Scientist: A single histidine sits on a loop in this site, among basic and aromatic side chains. The target is a glutaredoxin family protein from Bacillaceae, and the binder is an antibody Fv.

The target sequence is MSVVIYTRTGCKYCDYLKSFMSALDREYTEKNISDHYIYAEEFQAEKVHGVPLTIIDGKKYVGFSSEVKSLLKNLK

The starting binder is VH: QVQLKQSGPGLVQPSQSLSITCTVSGFTHTYYIVHWVRQSPGKGLEWLGLIWSDGDTNYSPAFISRLSISEDNSKSQVFFKMNSLQADDTAIYFCARTPAFHSYGSDAYWGQGTSVTVSS VL: DIVMTQSQKFMSTTVGDRVSITCKASQNIDFFLAWYQQKPGQSPKLLIYSADDRYTGVPDRFTGSGSGTDFTLTISNMQSEDLADYFCQQWNGEQPVTFGGGTKLEIK

Folding the sequences together gives this model.
């Protein structure tokens, strides 16, 4: 199952999310919106209030919350 | 330099409508949200609503019955209309833009404000 | 609605001081908080977003901190140009977006 994250440069909570996924050996695709115009456009279309944005099976999770951490732990 | 320029009347009679146009100079491929906020001495800053770059809107529940926000992206313009103004709607009205890349909540770029007085 | 409370409406200070302005949210807003500076006759200007990220061009003496419900804007080595109104603002993805009532810094 693929995990896609949208991040920005200088985002402390984005770094926490990536470290958390690395500790779980979770594979993910990072789309950094600071350096990539195309990813910035994709991110705007999601109509959310900020980064990090995690997408799992088409569902969106904003921030680095207990909810998203639990979901990432329980993926297989 | 990015600027938001506002136009519209400064004096409105009771029960009439207010219309303000916010023009964004410096069109880019950057997507954004435009917020509308007003400021008055008695109520401070109040969020009125927002429009996404694709034209979708969100309105404050307190204003939804009399507020309409729309856009013309080909002219880089956002239109604000509020109906049935009363004296306590006297305020400075702002548009504000949120760059999609790194802004959350109210925008890094604010219009100059439109001072609106509702006279009797 | 999420109520944002700035309990100090006025704060007296002097140049060179360290000033801390607080903002409390009525419910958890994670880190989705911004701080604005506003001088008389001007539009608000963004200082801090995402609780602790300085906006471009904002001097290092402005520091944001906190998460959840309790947030602080700290001005170290206060300068005369820092005398202004300061507002917090939240948007945690739900409506409406709300602002604190403001804190005005004044000369002692």
């Amino acid at each position: 199952m693929s995990v896609v994250i949208y991040t920005r440069t200088g985002c402390k909570y984005c770094d926490y999310l990536k470290s958390f996924m690395s500790a779980l050996d979770r594979e993910y695709t990072e789309k950094n919106i600071s350096d990539h115009y195309i990813y910035a456009e994709e991110f705007q279309a999601e109509k959310v209030h900020g980064v990090p944005l995690t997408i799992i099976d088409g569902k969106k999770y904003v921030g680095f919350s207990s909810e998203v951490k639990s979901l990432l732990k329980n993926l297989k | 330099q990015v600027q938001l320029k506002q136009s519209g009347p400064g004096l409105v009679q009771p029960s009439q409508s207010l219309s303000i146009t916010c023009t964004v100079s410096g069109f880019t491929h950057t997507y954004y949200i435009v917020h509308w906020v007003r400021q008055s001495p008695g109520k401070g800053l109040e969020w009125l609503g927002l429009i996404w770059s694709d034209g979708d809107t969100n309105y404050s529940p307190a204003f939804i019955s009399r507020l309409s926000i729309s856009e013309d992206n080909s002219k880089s313009q956002v239109f604000f209309k509020m109906n049935s103004l009363q004296a306590d709607d006297t305020a400075i009205y702002f548009c504000a833009r949120t760059p999609a890349f790194h802004s959350y909540g109210s925008d890094a770029y604010w219009g100059q404000g439109t001072s609106v007085t509702v006279s009797s | 609605d999420i109520v944002m409370t700035q309990s100090q409406k006025f704060m007296s200070t002097t140049v060179g001081d360290r000033v801390s302005i607080t903002c409390k949210a009525s419910q958890n807003i994670d880190f989705f908080l911004a701080w604005y500076q506003q001088k008389p006759g001007q539009s608000p200007k963004l200082l801090i977003y995402s609780a602790d990220d300085r906006y471009t061009g904002v001097p290092d003496r402005f520091t944001g901190s906190g998460s959840g419900t309790d947030f602080t804007l700290t001005i170290s080595n206060m300068q005369s140009e820092d005398l202004a109104d300061y507002f917090c603002q939240q948007w945690n993805g739900e409506q409406p977006v709300t602002f604190g009532g403001g804190t005005k810094l004044e000369i002692k």

Colleague: All structures and outcomes here are computed, not measured, and a change in binding means a change in how a structure predictor rates the interface. Numbering runs sequentially along each chain. Binder residues are marked heavy or light, and the rest belong to the target.

At the start, light Phe32, Trp91 and Asn92 gather around that histidine, His49. Light CDR2 faces Arg8 and Lys12, while the heavy chain meets Glu41, Gln44 and Lys47. Each candidate is compared with the baseline, the best design so far.

Scientist: What happens with heavy aspartate 54 to glutamate, in CDR2?

Colleague: A large predicted loss. The aspartate forms a salt bridge with Lys47, whereas the glutamate candidate has no reliable pose. The charge is unchanged, so side-chain length may matter here.

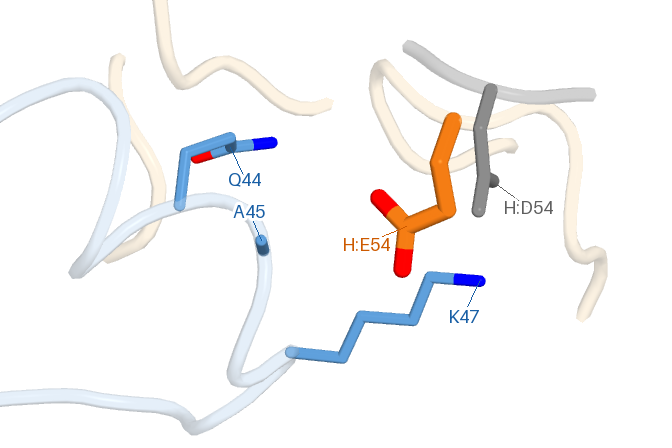
Heavy aspartate 54 to glutamate, overlaid on the earlier pose near Gln44, Ala45 and Lys47, with the old side chain gray, the new one orange and target residues blue. The close-ups each come from a single predicted structure, whose polar contacts are dashed; the discussion ignores those that don't recur across predictions.

Scientist: And heavy aspartate 54 to lysine?

Colleague: That is predicted to be strongly deleterious, again without a trustworthy pose. Lysine would put a positive charge beside Lys47, though glutamate's result suggests that repulsion is only part of the explanation. The aspartate stays.

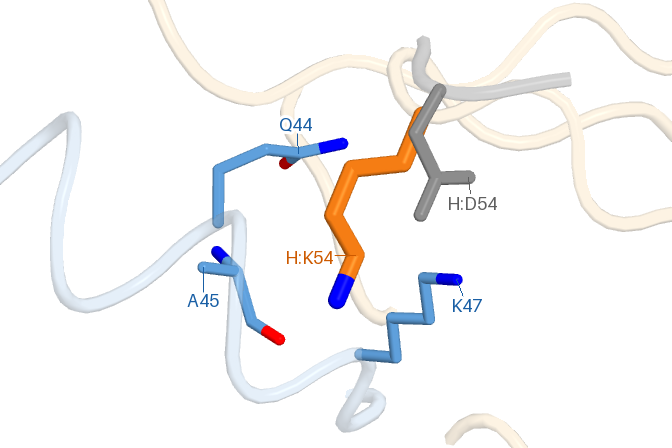
Heavy aspartate 54 to lysine, overlaid on the earlier pose near Gln44, Ala45 and Lys47.

Scientist: In light CDR1, what about phenylalanine 31 to glutamate?

Colleague: It is predicted to bind more tightly and becomes the baseline. Glutamate keeps the packing against Tyr13 and Gly63 and adds a hydrogen bond to the Phe64 backbone, which a phenyl ring cannot make. That probably helps anchor the loop. Nearby, light Tyr49 gains a hydrogen bond to Arg8, and light Asp52 loses its salt bridge to Lys12 as it and light Asp53 pick up backbone-mediated bonds to that residue.

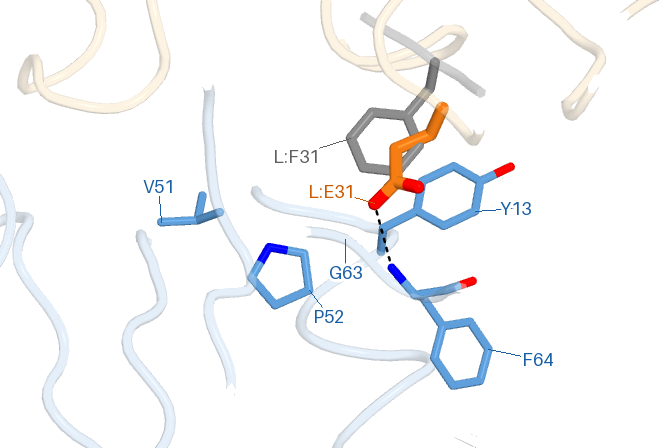
Light phenylalanine 31 to glutamate, with Tyr13, Gly63 and Phe64.

Scientist: Suppose we combine light tyrosine 49 to glutamate, serine 50 to proline and asparagine 92 to aspartate.

Colleague: The set is predicted to be neutral, so the baseline stands. Framework Tyr49 and CDR2 Ser50 of the light chain both give up hydrogen bonds to Arg8, and the glutamate finds no lasting partner. The proline packs against Tyr13, however, and heavy Phe101 reaches Ile33. Light Asp92 keeps the backbone bond to His49. Gains and losses may cancel.

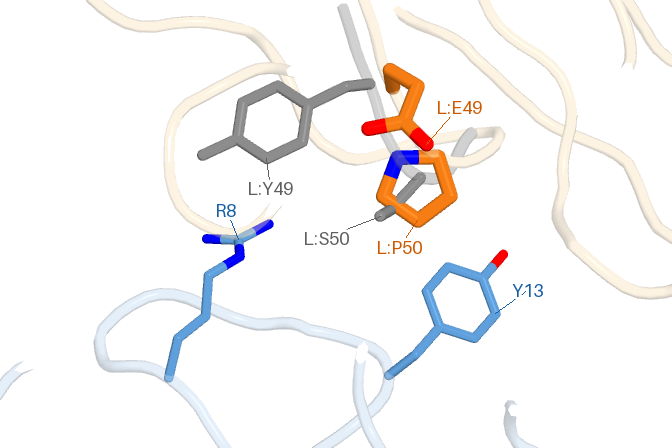
Light serine 50 to proline and tyrosine 49 to glutamate, with Arg8 and Tyr13.

Scientist: What does light tyrosine 49 to phenylalanine do alone?

Colleague: It is inferior by the score and is dropped. The ring still rests against Arg8, but removing the hydroxyl removes that hydrogen bond, and light Asp53 loses its bond to the Lys12 backbone. The hydroxyl seems useful when no other swap compensates.

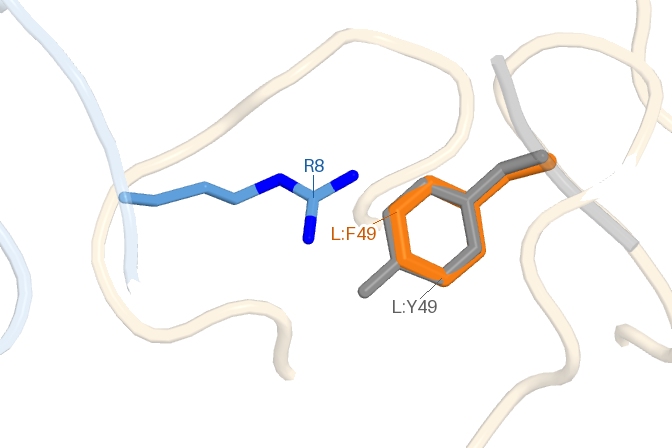
Light tyrosine 49 to phenylalanine, beside Arg8.

Scientist: How about heavy histidine 102 to glycine, with light aspartate 52 to isoleucine and light glycine 93 to tyrosine?

Colleague: A predicted gain, and all three carry forward. Light Ile52 keeps the backbone bond and packing at Lys12 while extending to Tyr13 and Tyr16, whose rings suit a nonpolar neighbor. In heavy CDR3, the glycine gives up most of the histidine's contact with His49. In light CDR3, Tyr93 adds packing on His49, while Asn92 loses its backbone bond there. This candidate alone cannot assign the credit.

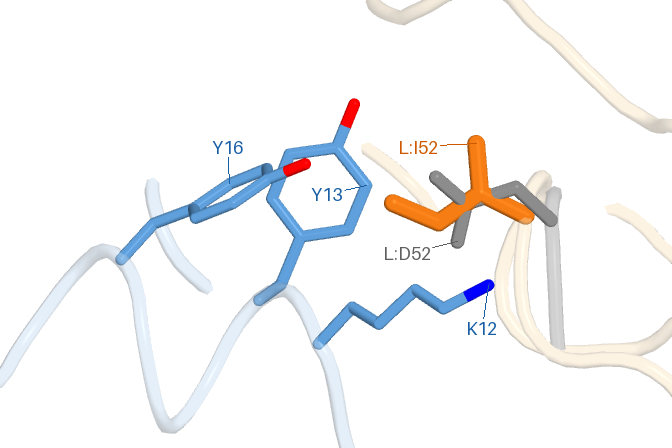
Light aspartate 52 to isoleucine, with Lys12, Tyr13 and Tyr16.

Scientist: And if we take light tyrosine 93 to glycine, reversing that swap?

Colleague: The reversal is superior by the score and becomes the baseline. Glycine only grazes His49, but light Asn92 recovers its backbone bond, and heavy Tyr31 gains packing and a hydrogen bond with Tyr37. The bulky ring may hinder the overall fit. The preceding gain therefore appears to come from one or both of the other swaps.

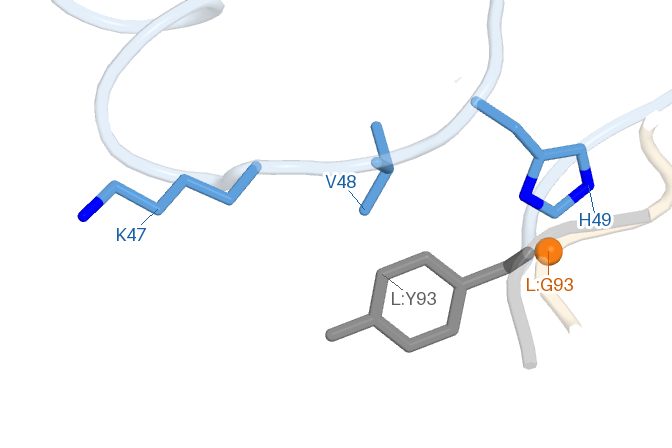
Light tyrosine 93 to glycine, with Lys47, Val48 and His49.

Scientist: What about reversing another, light isoleucine 52 to aspartate?

Colleague: That is predicted to bind more weakly, so isoleucine stays. Aspartate holds on to Lys12 but loses Tyr13 and Tyr16, and heavy Tyr31 loses its hydrogen bond to Tyr37. Despite the neighboring lysine, covering the aromatic patch seems worth more than a negative charge.

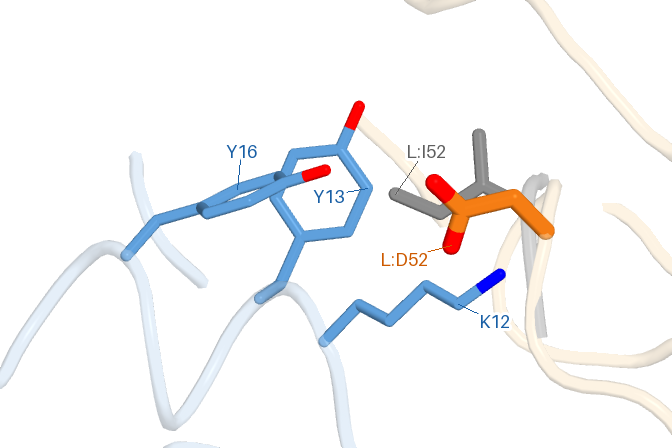
Light isoleucine 52 to aspartate, with Lys12, Tyr13 and Tyr16.

Scientist: Consider heavy aspartate 54 to methionine, plus light phenylalanine 32 to leucine and light tyrosine 49 to glutamine.

Colleague: The combination is far inferior by the score, with no dependable pose, and is set aside. It alters the salt bridge to Lys47, the ring lying on His49, Gly50, Val62 and Gly63, and a partner of Arg8. Losing heavy Asp54 could suffice, given its other replacements, but the effects cannot be separated.

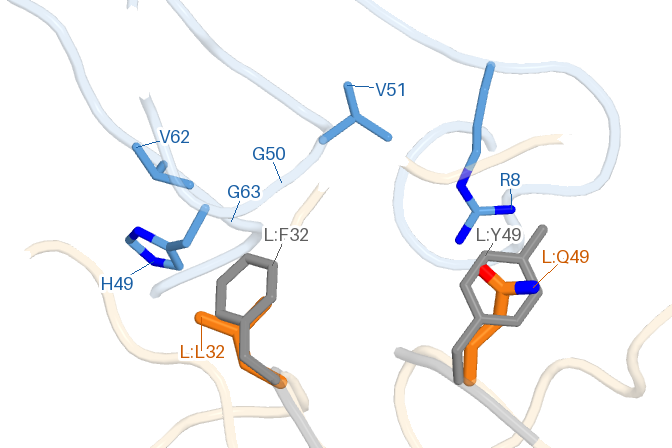
Light phenylalanine 32 to leucine and tyrosine 49 to glutamine, overlaid on the earlier pose near Arg8, His49, Gly50, Val62 and Gly63.

Scientist: And heavy tyrosine 31 to isoleucine, with light aspartate 30 to phenylalanine and light aspartate 53 to tyrosine?

Colleague: Another large predicted loss, leaving the baseline unchanged and the pose uncertain. In the baseline, heavy Tyr31 in CDR1 hydrogen-bonds to Tyr37 and Glu41, light Asp30 touches Ser65, and light Asp53 forms a salt bridge with Arg8. Isoleucine lacks the hydroxyl and both new rings lack the charge, so any of these swaps could contribute.

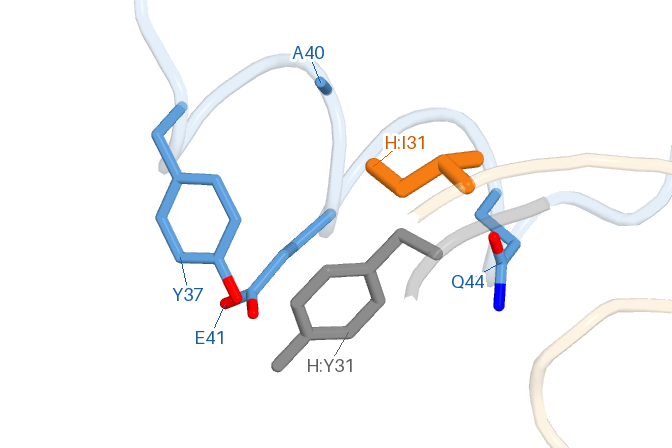
Heavy tyrosine 31 to isoleucine, with Tyr37, Ala40, Glu41 and Gln44.

Scientist: How does light alanine 51 to isoleucine fare?

Colleague: The score is essentially level, so it is not kept. Alanine has no stable target contact, whereas isoleucine reaches Tyr13, and light Asp53 gains a salt bridge to Lys12. However, light Ser50 and Ile52 lose hydrogen bonds to Arg8 and Lys12 respectively, and light Phe32 leaves Gly50. The extra bulk in CDR2 appears merely to trade contacts.

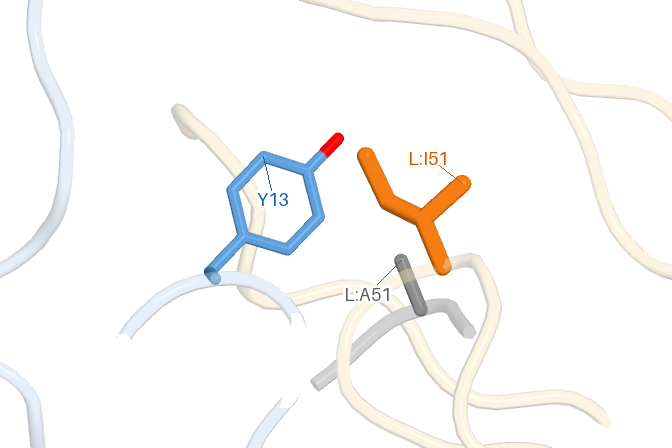
Light alanine 51 to isoleucine, beside Tyr13.

Scientist: What of light asparagine 92 to leucine?

Colleague: It is predicted to be neutral, and asparagine stays. Both residues bond to His49 through their backbone, as aspartate does, which probably explains the tolerance for different side chains.

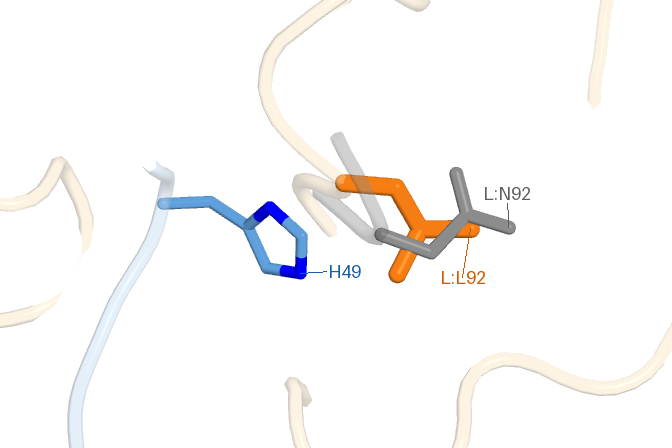
Light asparagine 92 to leucine, beside His49.

Scientist: Take heavy tyrosine 104 to threonine, with light phenylalanine 32 to serine and light tyrosine 49 to tryptophan.

Colleague: Together they are predicted to bind much more weakly and are discarded. In heavy CDR3, threonine touches Gln44 where the tyrosine packs against Phe43. Light Ser32 hydrogen-bonds to His49 but gives up the ring's broad packing. Light Trp49 lies against Arg8 and Cys11 without the tyrosine's hydrogen bond, and Arg8 also loses its links to light Ser50 and Asp53. Lost aromatic packing and a disrupted arginine network are both plausible causes.

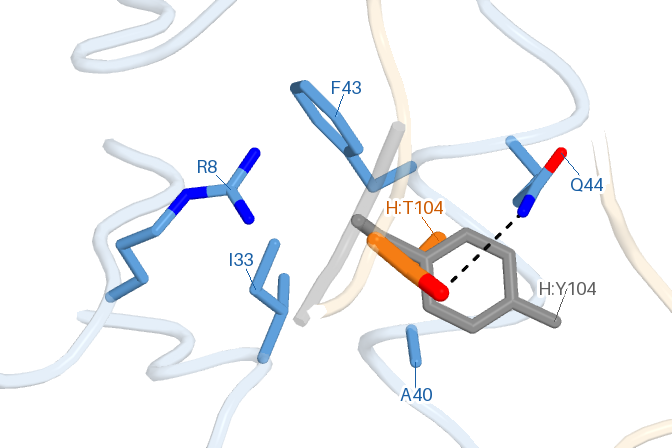
Heavy tyrosine 104 to threonine, with Phe43, Gln44 and nearby target residues.

Scientist: Also in heavy CDR3, what about phenylalanine 101 to leucine?

Colleague: That swap is predicted to be beneficial and joins the baseline. The phenylalanine has no consistent target contact in the preceding design, while leucine settles against Ile33. A smaller, branched side chain may fit that nonpolar spot more readily.

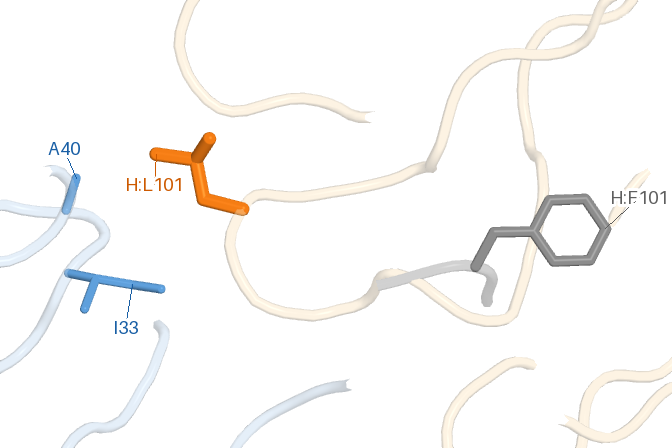
Heavy phenylalanine 101 to leucine, with the old binder overlaid on the new pose near Ile33 and Ala40.

Scientist: And light aspartate 30 to phenylalanine by itself?

Colleague: The predicted loss is large, so aspartate remains. Either side chain touches Ser65, and the local contacts do not explain the drop. Across the interface, heavy Tyr31 loses Tyr37 and heavy Ser53 loses its hydrogen bond to Gln44, suggesting a shifted pose. This swap may also account for much of the loss in the earlier combination containing it.

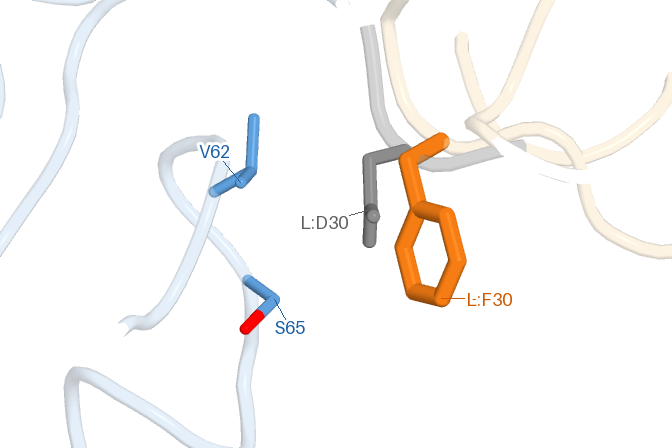
Light aspartate 30 to phenylalanine, with Val62 and Ser65.

Scientist: Which design comes out best overall?

Colleague: The one carrying light Glu31 and Ile52 with heavy Leu101 and Gly102. It is far superior to the start by the score, and its interface is confidently modelled. Heavy Gly102 makes a backbone hydrogen bond with Val51 there, although that swap is never tested alone.

Its sequence is VH: QVQLKQSGPGLVQPSQSLSITCTVSGFTHTYYIVHWVRQSPGKGLEWLGLIWSDGDTNYSPAFISRLSISEDNSKSQVFFKMNSLQADDTAIYFCARTPALGSYGSDAYWGQGTSVTVSS VL: DIVMTQSQKFMSTTVGDRVSITCKASQNIDEFLAWYQQKPGQSPKLLIYSAIDRYTGVPDRFTGSGSGTDFTLTISNMQSEDLADYFCQQWNGEQPVTFGGGTKLEIK

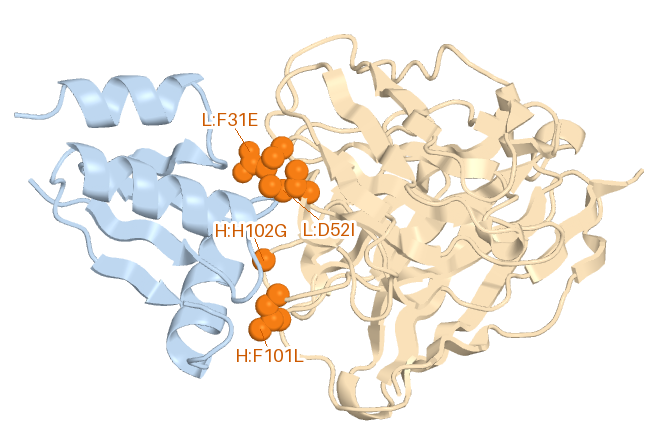
The final complex, with the target pale blue, the binder pale orange and side chains that differ from the start as orange spheres.

Scientist: So what does this target want from a binder?

Colleague: The predictions favor a short acid at heavy 54 facing Lys47, and a glutamate at light 31 reaching the Phe64 backbone. Branched nonpolar side chains suit light 52, against Tyr13 and Tyr16, and heavy 101, against Ile33. Arg8 is held by the hydroxyl of light Tyr49 along with light Ser50 and Asp53. Light Phe32 and heavy Tyr31 and Tyr104 supply aromatic packing, though evidence for keeping them, and light Asp53, comes from combined swaps.

Beside His49, the predictions favor preserving backbone bonds, with glycine at light 93 and some freedom at light 92. They argue against longer side chains at heavy 54, bulky rings at light 30 or 93, and removing the hydroxyl at light 49. Added packing offers no predicted benefit in these candidates when it displaces existing hydrogen bonds without other gains to offset them.